Scientist: The target is the HTH-type transcriptional repressor SmtB: MGITKTTGFSEEVNTMAETLKALGHPARLSIMHYLANSPSCICNDIVLELPLAQPTISRHLSELKKVGLIQGEISGKNICYCINLQKWQEVLQYLDMITASLSNTKKC

The starting minibinder is: DARIVRRYRRMSPEERAEYLDFARFPLRLMRIDLATGEIAPTPAARAKLRRNIRAMERLIRRLEALNQ

Here is the predicted structure of the unmutated complex.
Amino acid sequence: MGITKTTGFSEEVNTMAETLKALGHPARLSIMHYLANSPSCICNDIVLELPLAQPTISRHLSELKKVGLIQGEISGKNICYCINLQKWQEVLQYLDMITASLSNTKKC
Amino acid sequence: DARIVRRYRRMSPEERAEYLDFARFPLRLMRIDLATGEIAPTPAARAKLRRNIRAMERLIRRLEALNQ
């Protein structure tokens, strides 16, 4: 099984682009804010309690989990999702590399 | 929704506040999805999402009324 490379892009750039694309939705940013400001993960099973919201919640959580921004495990009937701090720091480090390069650019 | 109301009545004030936060958050996401159109691209899907939003709003209003 082979890895298809996008012409003109490194794998690091492509992976980061997918991660940033997952963040680039108001609902998913809202989830990240909720998790960051909550004393706990999303541990309540929204499907069992609020089934009317299940399609919305499951889709957005899946997109964030797919790129590794959140992580979770099934525990009995509950799914608990927390921010993946290591992945978050990778995003910050990537952006910091761009910032560090600015010292040699023209002023805007 | 009678089961949710019965359980909510037995909750402490702190548990009630946590449950309302629990319920209000998905409602906010559903409203965002309606506004963006990503999840509900057809008229039928949009109508279903609107019905589900209104049902969630009614539930939350019932719970809030119990707090006075």
């Amino acid at each position: 099984m082979g890895i298809t490379k996008t012409t003109g892009f490194s794998e690091e750039v492509n992976t980061m682009a997918e991660t940033l694309k997952a963040l680039g939705h108001p609902a998913r940013l809202s989830i990240m804010h909720y998790l960051a400001n909550s004393p706990s993960c999303i541990c309540n099973d929204i499907v069992l309690e609020l089934p009317l919201a299940q399609p919305t919640i499951s889709r957005h959580l899946s997109e964030l989990k797919k790129v590794g921004l959140i992580q979770g495990e099934i525990s009995g009937k509950n799914i608990c999702y927390c921010i993946n701090l290591q992945k978050w720091q990778e995003v910050l480090q990537y952006l910091d590399m761009i910032t560090a390069s600015l010292s040699n650019t023209k002023k805007c | 929704d009678a089961r949710i109301v019965r359980r909510y009545r037995r909750m402490s004030p702190e548990e009630r506040a946590e449950y309302l936060d629990f319920a209000r958050f998905p409602l906010r996401l559903m409203r965002i999805d309606l506004a963006t159109g990503e999840i509900a691209p057809t008229p039928a899907a949009r109508a279903k999402l609107r019905r589900n939003i209104r049902a969630m709003e009614r539930l939350i209003r019932r719970l809030e009324a119990l707090n006075q």

Colleague: All structures and binding outcomes here are computed predictions, not assay measurements.

Scientist: Is the binder variant with phenylalanine 25 to leucine and isoleucine 39 to aspartate worth pursuing?

Colleague: Yes, it is predicted to bind better and becomes the running best. On binder helix 2, the smaller Leu25 keeps the target's Ser30 and Tyr34 but releases Ile31. In the binder's loop, Asp39 trades isoleucine's contact with target His60 for a salt bridge to the positively charged Arg59. Binder Phe22 also gains the target's Tyr34 and Ile42. Either mutation could be responsible.

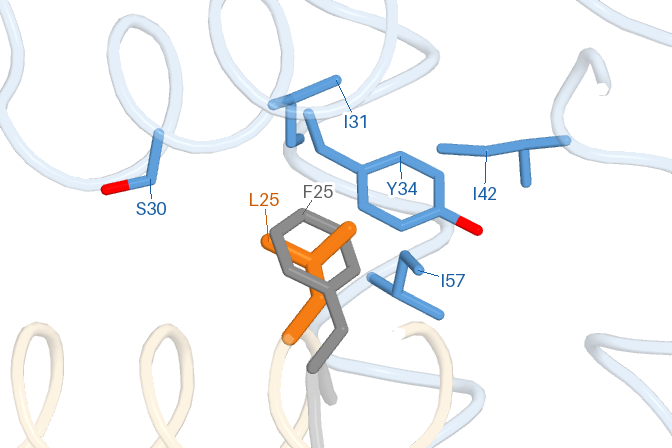
Phenylalanine 25 to leucine, old side chain gray and new orange, with target Ser30, Ile31 and Tyr34 in blue. Throughout, dashed lines are the polar contacts of just the one model drawn; the discussion ignores those that don't recur across predictions.

Scientist: Frankly, are aspartate 33 to leucine and asparagine 52 to valine good or bad news?

Colleague: Bad: predicted binding suffers greatly, and the binder cannot be placed reliably. In the running best, Asp33 forms a salt bridge with target Arg59 and a hydrogen bond with His60, while Asn52 on helix 3 meets target Leu52. Leucine can make neither polar bond, a plausible cause, though valine may contribute.

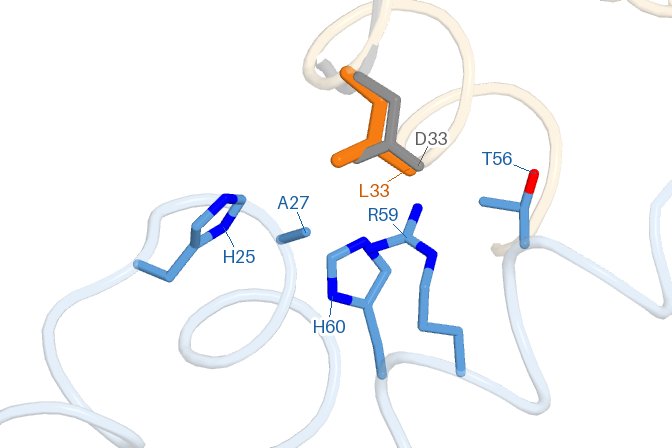
Aspartate 33 to leucine, laid onto the earlier pose, with target Arg59 and His60.

Scientist: How do glutamate 14 to arginine, leucine 25 to phenylalanine and asparagine 52 to aspartate alter recognition?

Colleague: Predicted recognition worsens. Position 14 has no lasting contact either way, and Asp52 still meets target Leu52. Phe25 regains target Ile31, but binder Phe22 loses the target's Tyr34 and Ile42.

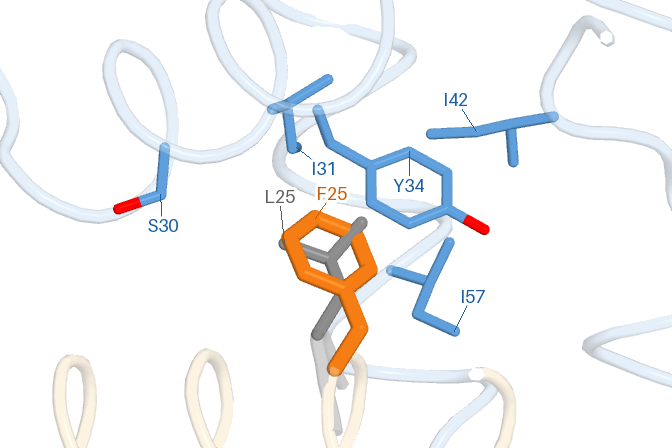
Leucine 25 to phenylalanine, with target Ile31, Tyr34 and Ile42.

Scientist: Can I order isoleucine 4 to valine, aspartate 39 to glutamine and leucine 49 to histidine without losing binding?

Colleague: Yes, binding is expected to improve, and all three join the running best. Val4 on helix 1 rests against target Glu49, which isoleucine only grazes. Neutral Gln39 stays against target Arg59 without the salt bridge, so that charge seems dispensable. His49 on helix 3 brushes target Thr56, whereas leucine makes no stable contact. No single mutation can take the credit.

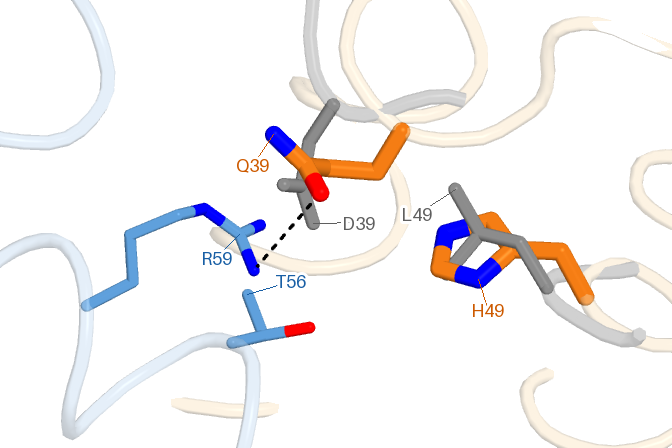
Aspartate 39 to glutamine and leucine 49 to histidine, with target Thr56 and Arg59.

Scientist: Is leucine 25 to phenylalanine worth pursuing alone?

Colleague: No, it is predicted to bind far worse. In the running best, Leu25 now reaches the target's Ser30, Ile31 and Tyr34, so the ring adds no new partner. Meanwhile, binder Phe22 loses target Tyr34 and Ile42. I infer that a bulky, rigid ring fits less easily beside Phe22, one helical turn away.

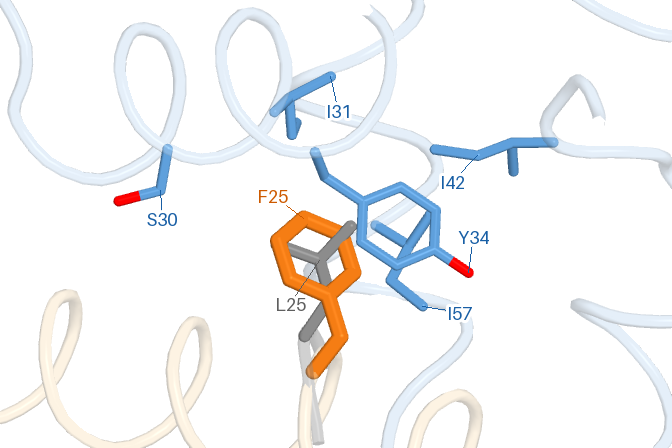
Leucine 25 to phenylalanine, with target Ser30, Ile31 and Tyr34.

Scientist: What's the news on glutamate 18 to arginine, leucine 25 to phenylalanine and asparagine 52 to aspartate?

Colleague: Modelled binding suffers badly. Arg18 loses glutamate's faint contact with target Pro39, while Asp52 settles against target Leu52. Phe25 keeps leucine's partners, but binder Phe22 and Leu29 both lose target Ile57, suggesting looser hydrophobic packing.

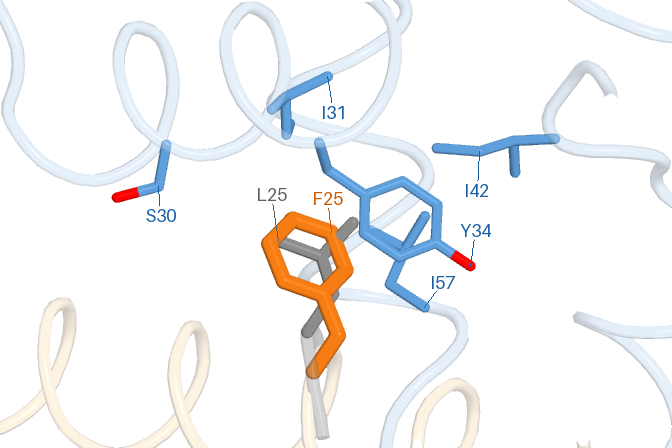
Leucine 25 to phenylalanine, with target Tyr34 and Ile57.

Scientist: How does recognition respond to valine 4 to isoleucine, leucine 25 to phenylalanine and glutamine 39 to asparagine?

Colleague: It worsens sharply in the prediction. Ile4 only skims target Glu49, and the shorter Asn39 still reaches target Arg59. Position 25 keeps its partners, while binder Phe22 loses target Ile42 and Ile57.

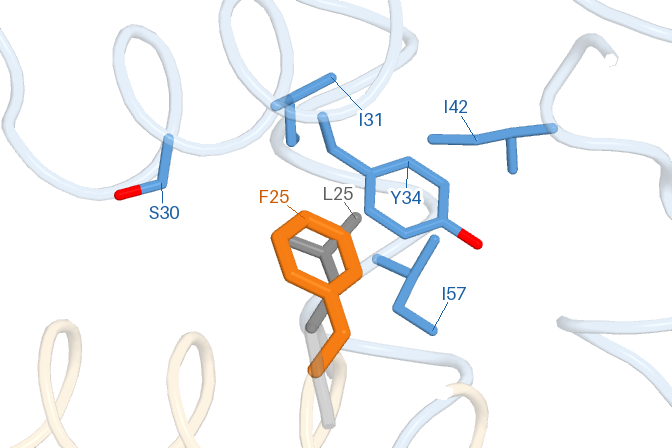
Leucine 25 to phenylalanine, with target Tyr34, Ile42 and Ile57.

Scientist: Can I order alanine 23 to leucine with leucine 29 to glutamate and keep binding?

Colleague: No, predicted binding drops steeply, with no dependable bound arrangement. On helix 2, Ala23 only grazes target Leu50, but Leu29 nestles among the target's Ala27, Ile31 and Ile57. Burying a charge in that nonpolar patch is probably costly, although the added bulk at 23 could also matter.

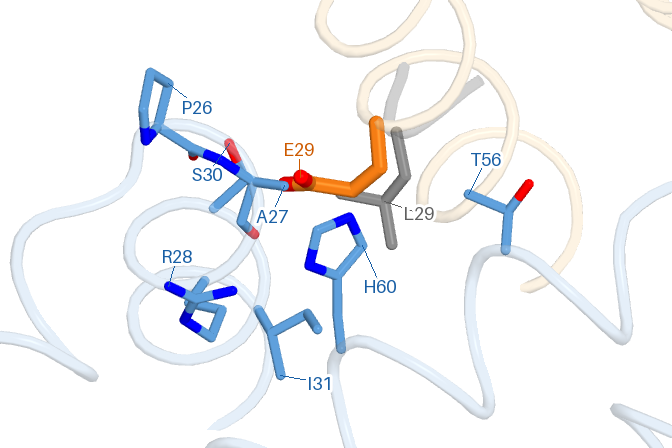
Leucine 29 to glutamate, laid onto the earlier pose, with target Ala27 and Ile31.

Scientist: Is phenylalanine 22 to isoleucine worth pursuing?

Colleague: No, computed binding is far worse. Phe22 spans the target's Tyr34, Ile42, Ile46, Leu50 and Ile57, and isoleucine retains only Ile46. Being hydrophobic is apparently not enough: this broad patch seems to need the ring's reach and flat face.

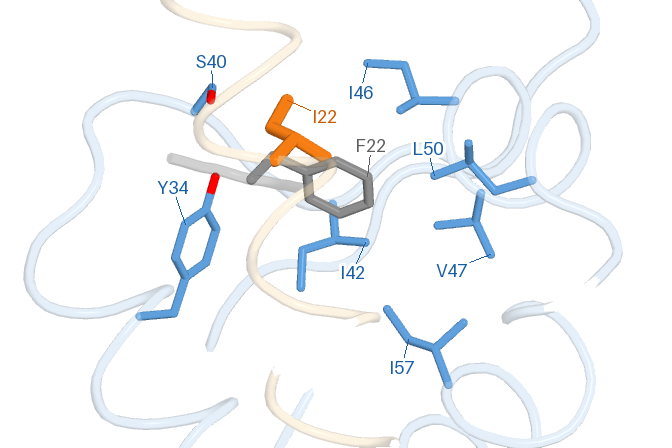
Phenylalanine 22 to isoleucine, with target Tyr34, Ile42, Ile46 and Leu50.

Scientist: Are phenylalanine 22 to leucine and alanine 23 to glutamate good or bad news?

Colleague: Bad: predicted binding suffers heavily. Leu22 keeps only the target's Tyr34 and Ile46. Glu23 leans on target Leu50 but brings its negative charge near target Glu49. Lost packing and repulsion may both contribute.

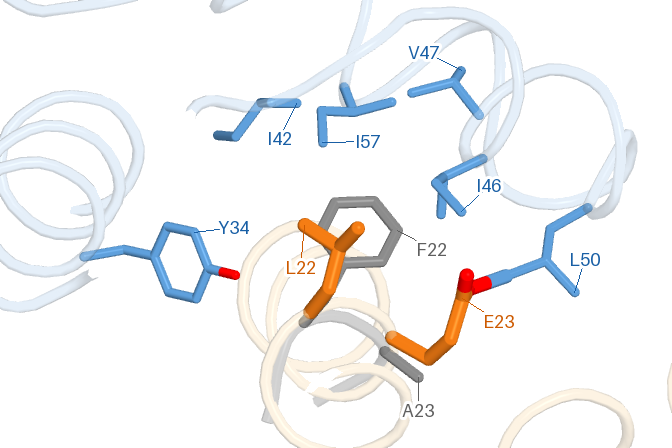
Phenylalanine 22 to leucine and alanine 23 to glutamate, with target Tyr34, Ile46 and Leu50.

Scientist: How do valine 4 to isoleucine and leucine 25 to phenylalanine alter recognition?

Colleague: Modelled recognition becomes much worse. Position 4 loosens against target Glu49. Phe25 meets the same residues as leucine, but binder Phe22 loses target Tyr34, Ile42 and Ile57, resembling the round with Phe25 alone.

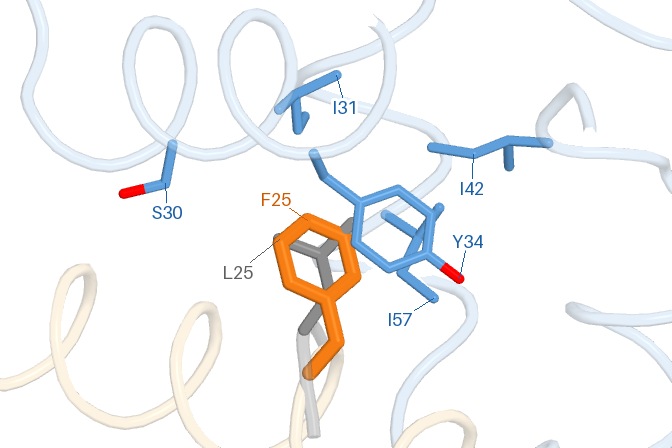
Leucine 25 to phenylalanine, with target Tyr34, Ile42 and Ile57.

Scientist: Can I order leucine 25 to phenylalanine, glutamine 39 to glycine and methionine 56 to leucine without losing binding?

Colleague: No, a large drop is expected. Lacking a side chain, Gly39 hardly reaches target Arg59. On helix 3, Met56 lies against target Leu50 and Ala53, whereas the shorter leucine only brushes Leu50 and Leu52. With Phe25 present, binder Phe22 again loses target Tyr34 and Ile42.

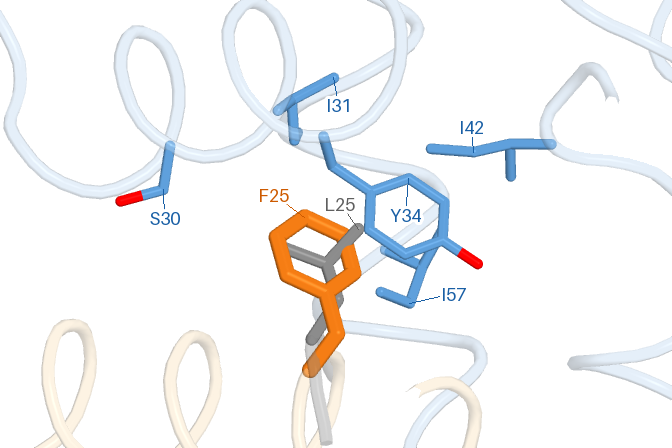
Leucine 25 to phenylalanine, with target Tyr34 and Ile42.

Scientist: Is tyrosine 19 to phenylalanine worth pursuing?

Colleague: Yes, it is predicted to bind better and becomes the running best. Tyr19 on helix 2 only skims the target's Glu49 and Leu50, while Phe19 sits against both and adds Ile46. Removing the hydroxyl, which is costly to bury without a partner, probably lets the ring settle onto this largely nonpolar surface. The gain comes despite Val4 losing target Glu49.

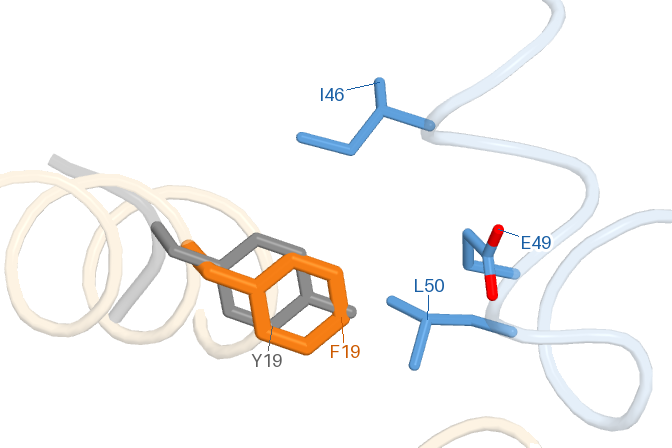
Tyrosine 19 to phenylalanine, with target Ile46, Glu49 and Leu50.

Scientist: What's the news on leucine 25 to phenylalanine with leucine 66 to alanine?

Colleague: Predicted binding suffers greatly. Position 66 on helix 3 has no lasting target contact either way, position 25 keeps its partners, and binder Ala23 gains target Leu50. The contacts don't explain this result.

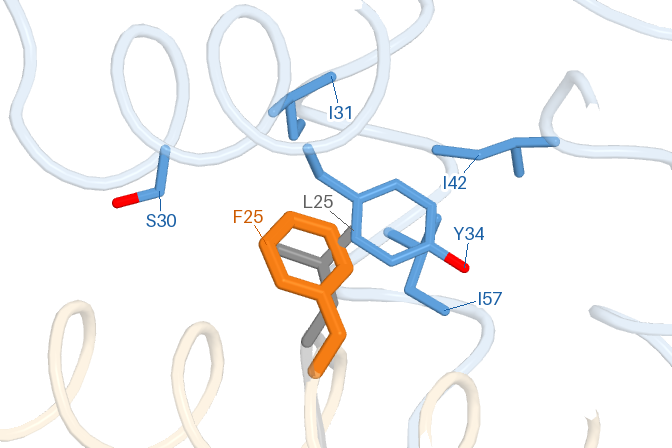
Leucine 25 to phenylalanine, with target Ser30, Ile31 and Tyr34.

Scientist: How does leucine 25 to phenylalanine alone alter recognition, now that Phe19 is present?

Colleague: Computed recognition worsens sharply, so the previous round's drop need not involve Ala66. Position 25 keeps its partners, but binder Phe19 loses target Leu50, and Phe22 loses target Val47 and Ile57. The extra ring may be unsettling its neighbours.

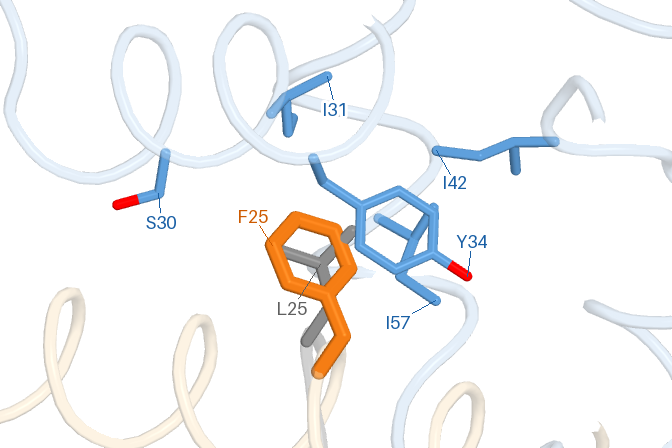
Leucine 25 to phenylalanine, with target Ile31, Tyr34 and Ile57.

Scientist: Can I order leucine 25 to phenylalanine, histidine 49 to leucine and asparagine 52 to aspartate and keep binding?

Colleague: No, binding is expected to fall steeply. Leu49 gives up histidine's light touch on target Thr56, and Asp52 meets target Leu52 more fully. Phe25 adds no partner, while binder Phe19 loses target Ile46, Glu49 and Leu50. Phe25 alone could account for the fall.

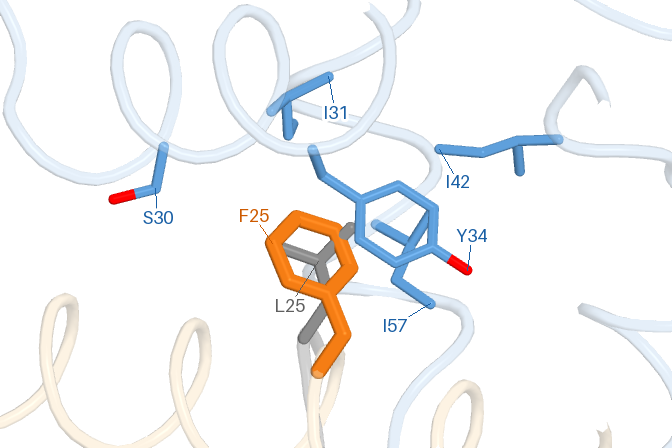
Leucine 25 to phenylalanine, with target Ser30, Ile31 and Tyr34.

Scientist: Is combining methionine 30 to valine, histidine 49 to serine and methionine 56 to valine worth pursuing?

Colleague: No, predicted binding is far worse, and the binder's placement is uncertain. In the running best, Met30 covers target Ala53 and Thr56, His49 grazes that threonine, and Met56 covers target Leu50, Leu52 and Ala53. Short, branched valines probably lack methionine's flexible reach, but the three mutations' effects can't be separated.

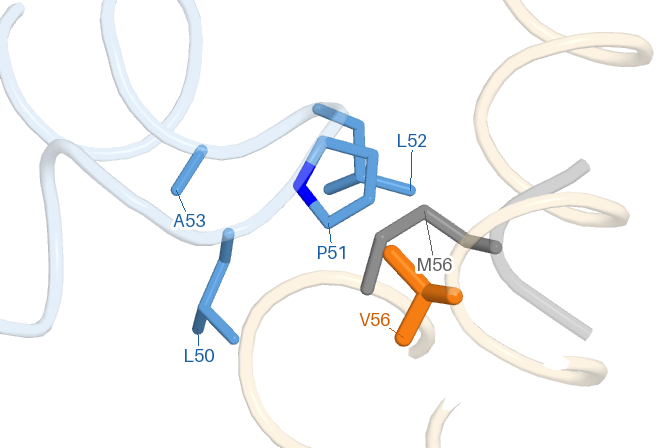
Methionine 56 to valine, with target Leu50, Leu52 and Ala53.

Scientist: Is alanine 55 to glycine good or bad news?

Colleague: Neutral: predicted binding is about the same, and the running best stays. Both residues, on helix 3, only skim target Leu52, so the methyl group seems to add little. Binder Phe19 loses target Glu49 and Leu50, which shows that lost contacts don't always change the outcome.

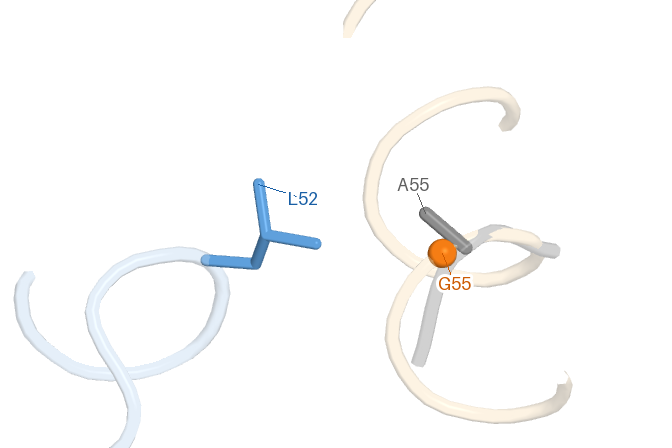
Alanine 55 to glycine, with target Leu52.

Scientist: Which design is best overall?

Colleague: The one carrying isoleucine 4 to valine, tyrosine 19 to phenylalanine, phenylalanine 25 to leucine, isoleucine 39 to glutamine and leucine 49 to histidine. It is predicted to bind far better than the start, with a confidently modelled interface.

Its sequence is: DARVVRRYRRMSPEERAEFLDFARLPLRLMRIDLATGEQAPTPAARAKHRRNIRAMERLIRRLEALNQ

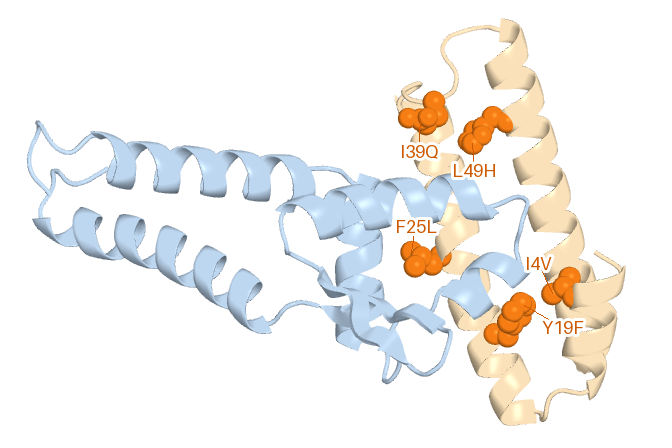
The whole final complex, target pale blue and binder pale orange, with side chains that differ from the start as orange spheres.

Scientist: What does this target want from a binder?

Colleague: The predictions favor a closely fitted hydrophobic face on binder helix 2. That means phenylalanine at 19 against target Ile46 and Leu50, phenylalanine at 22 across the patch around Tyr34, Ile42 and Ile57, and leucines at 25 and 29 against target Ile31. Binder Pro26 and Ile32 extend that face, and the long Met30 and Met56 cover the area around target Ala53.

Around this core, the favored design uses polar side chains: binder Arg7 pairs with target Glu49, Asp33 with target Arg59 and His60, Glu38 with target His25, and Gln39 with target Arg59.

Single mutations give the clearest predictions of what to avoid: phenylalanine at 25, isoleucine at 22 and, less severely, tyrosine at 19. Combined mutations also suggest avoiding negative charge at 23 or 29, a nonpolar residue at 33, and shorter replacements for those methionines.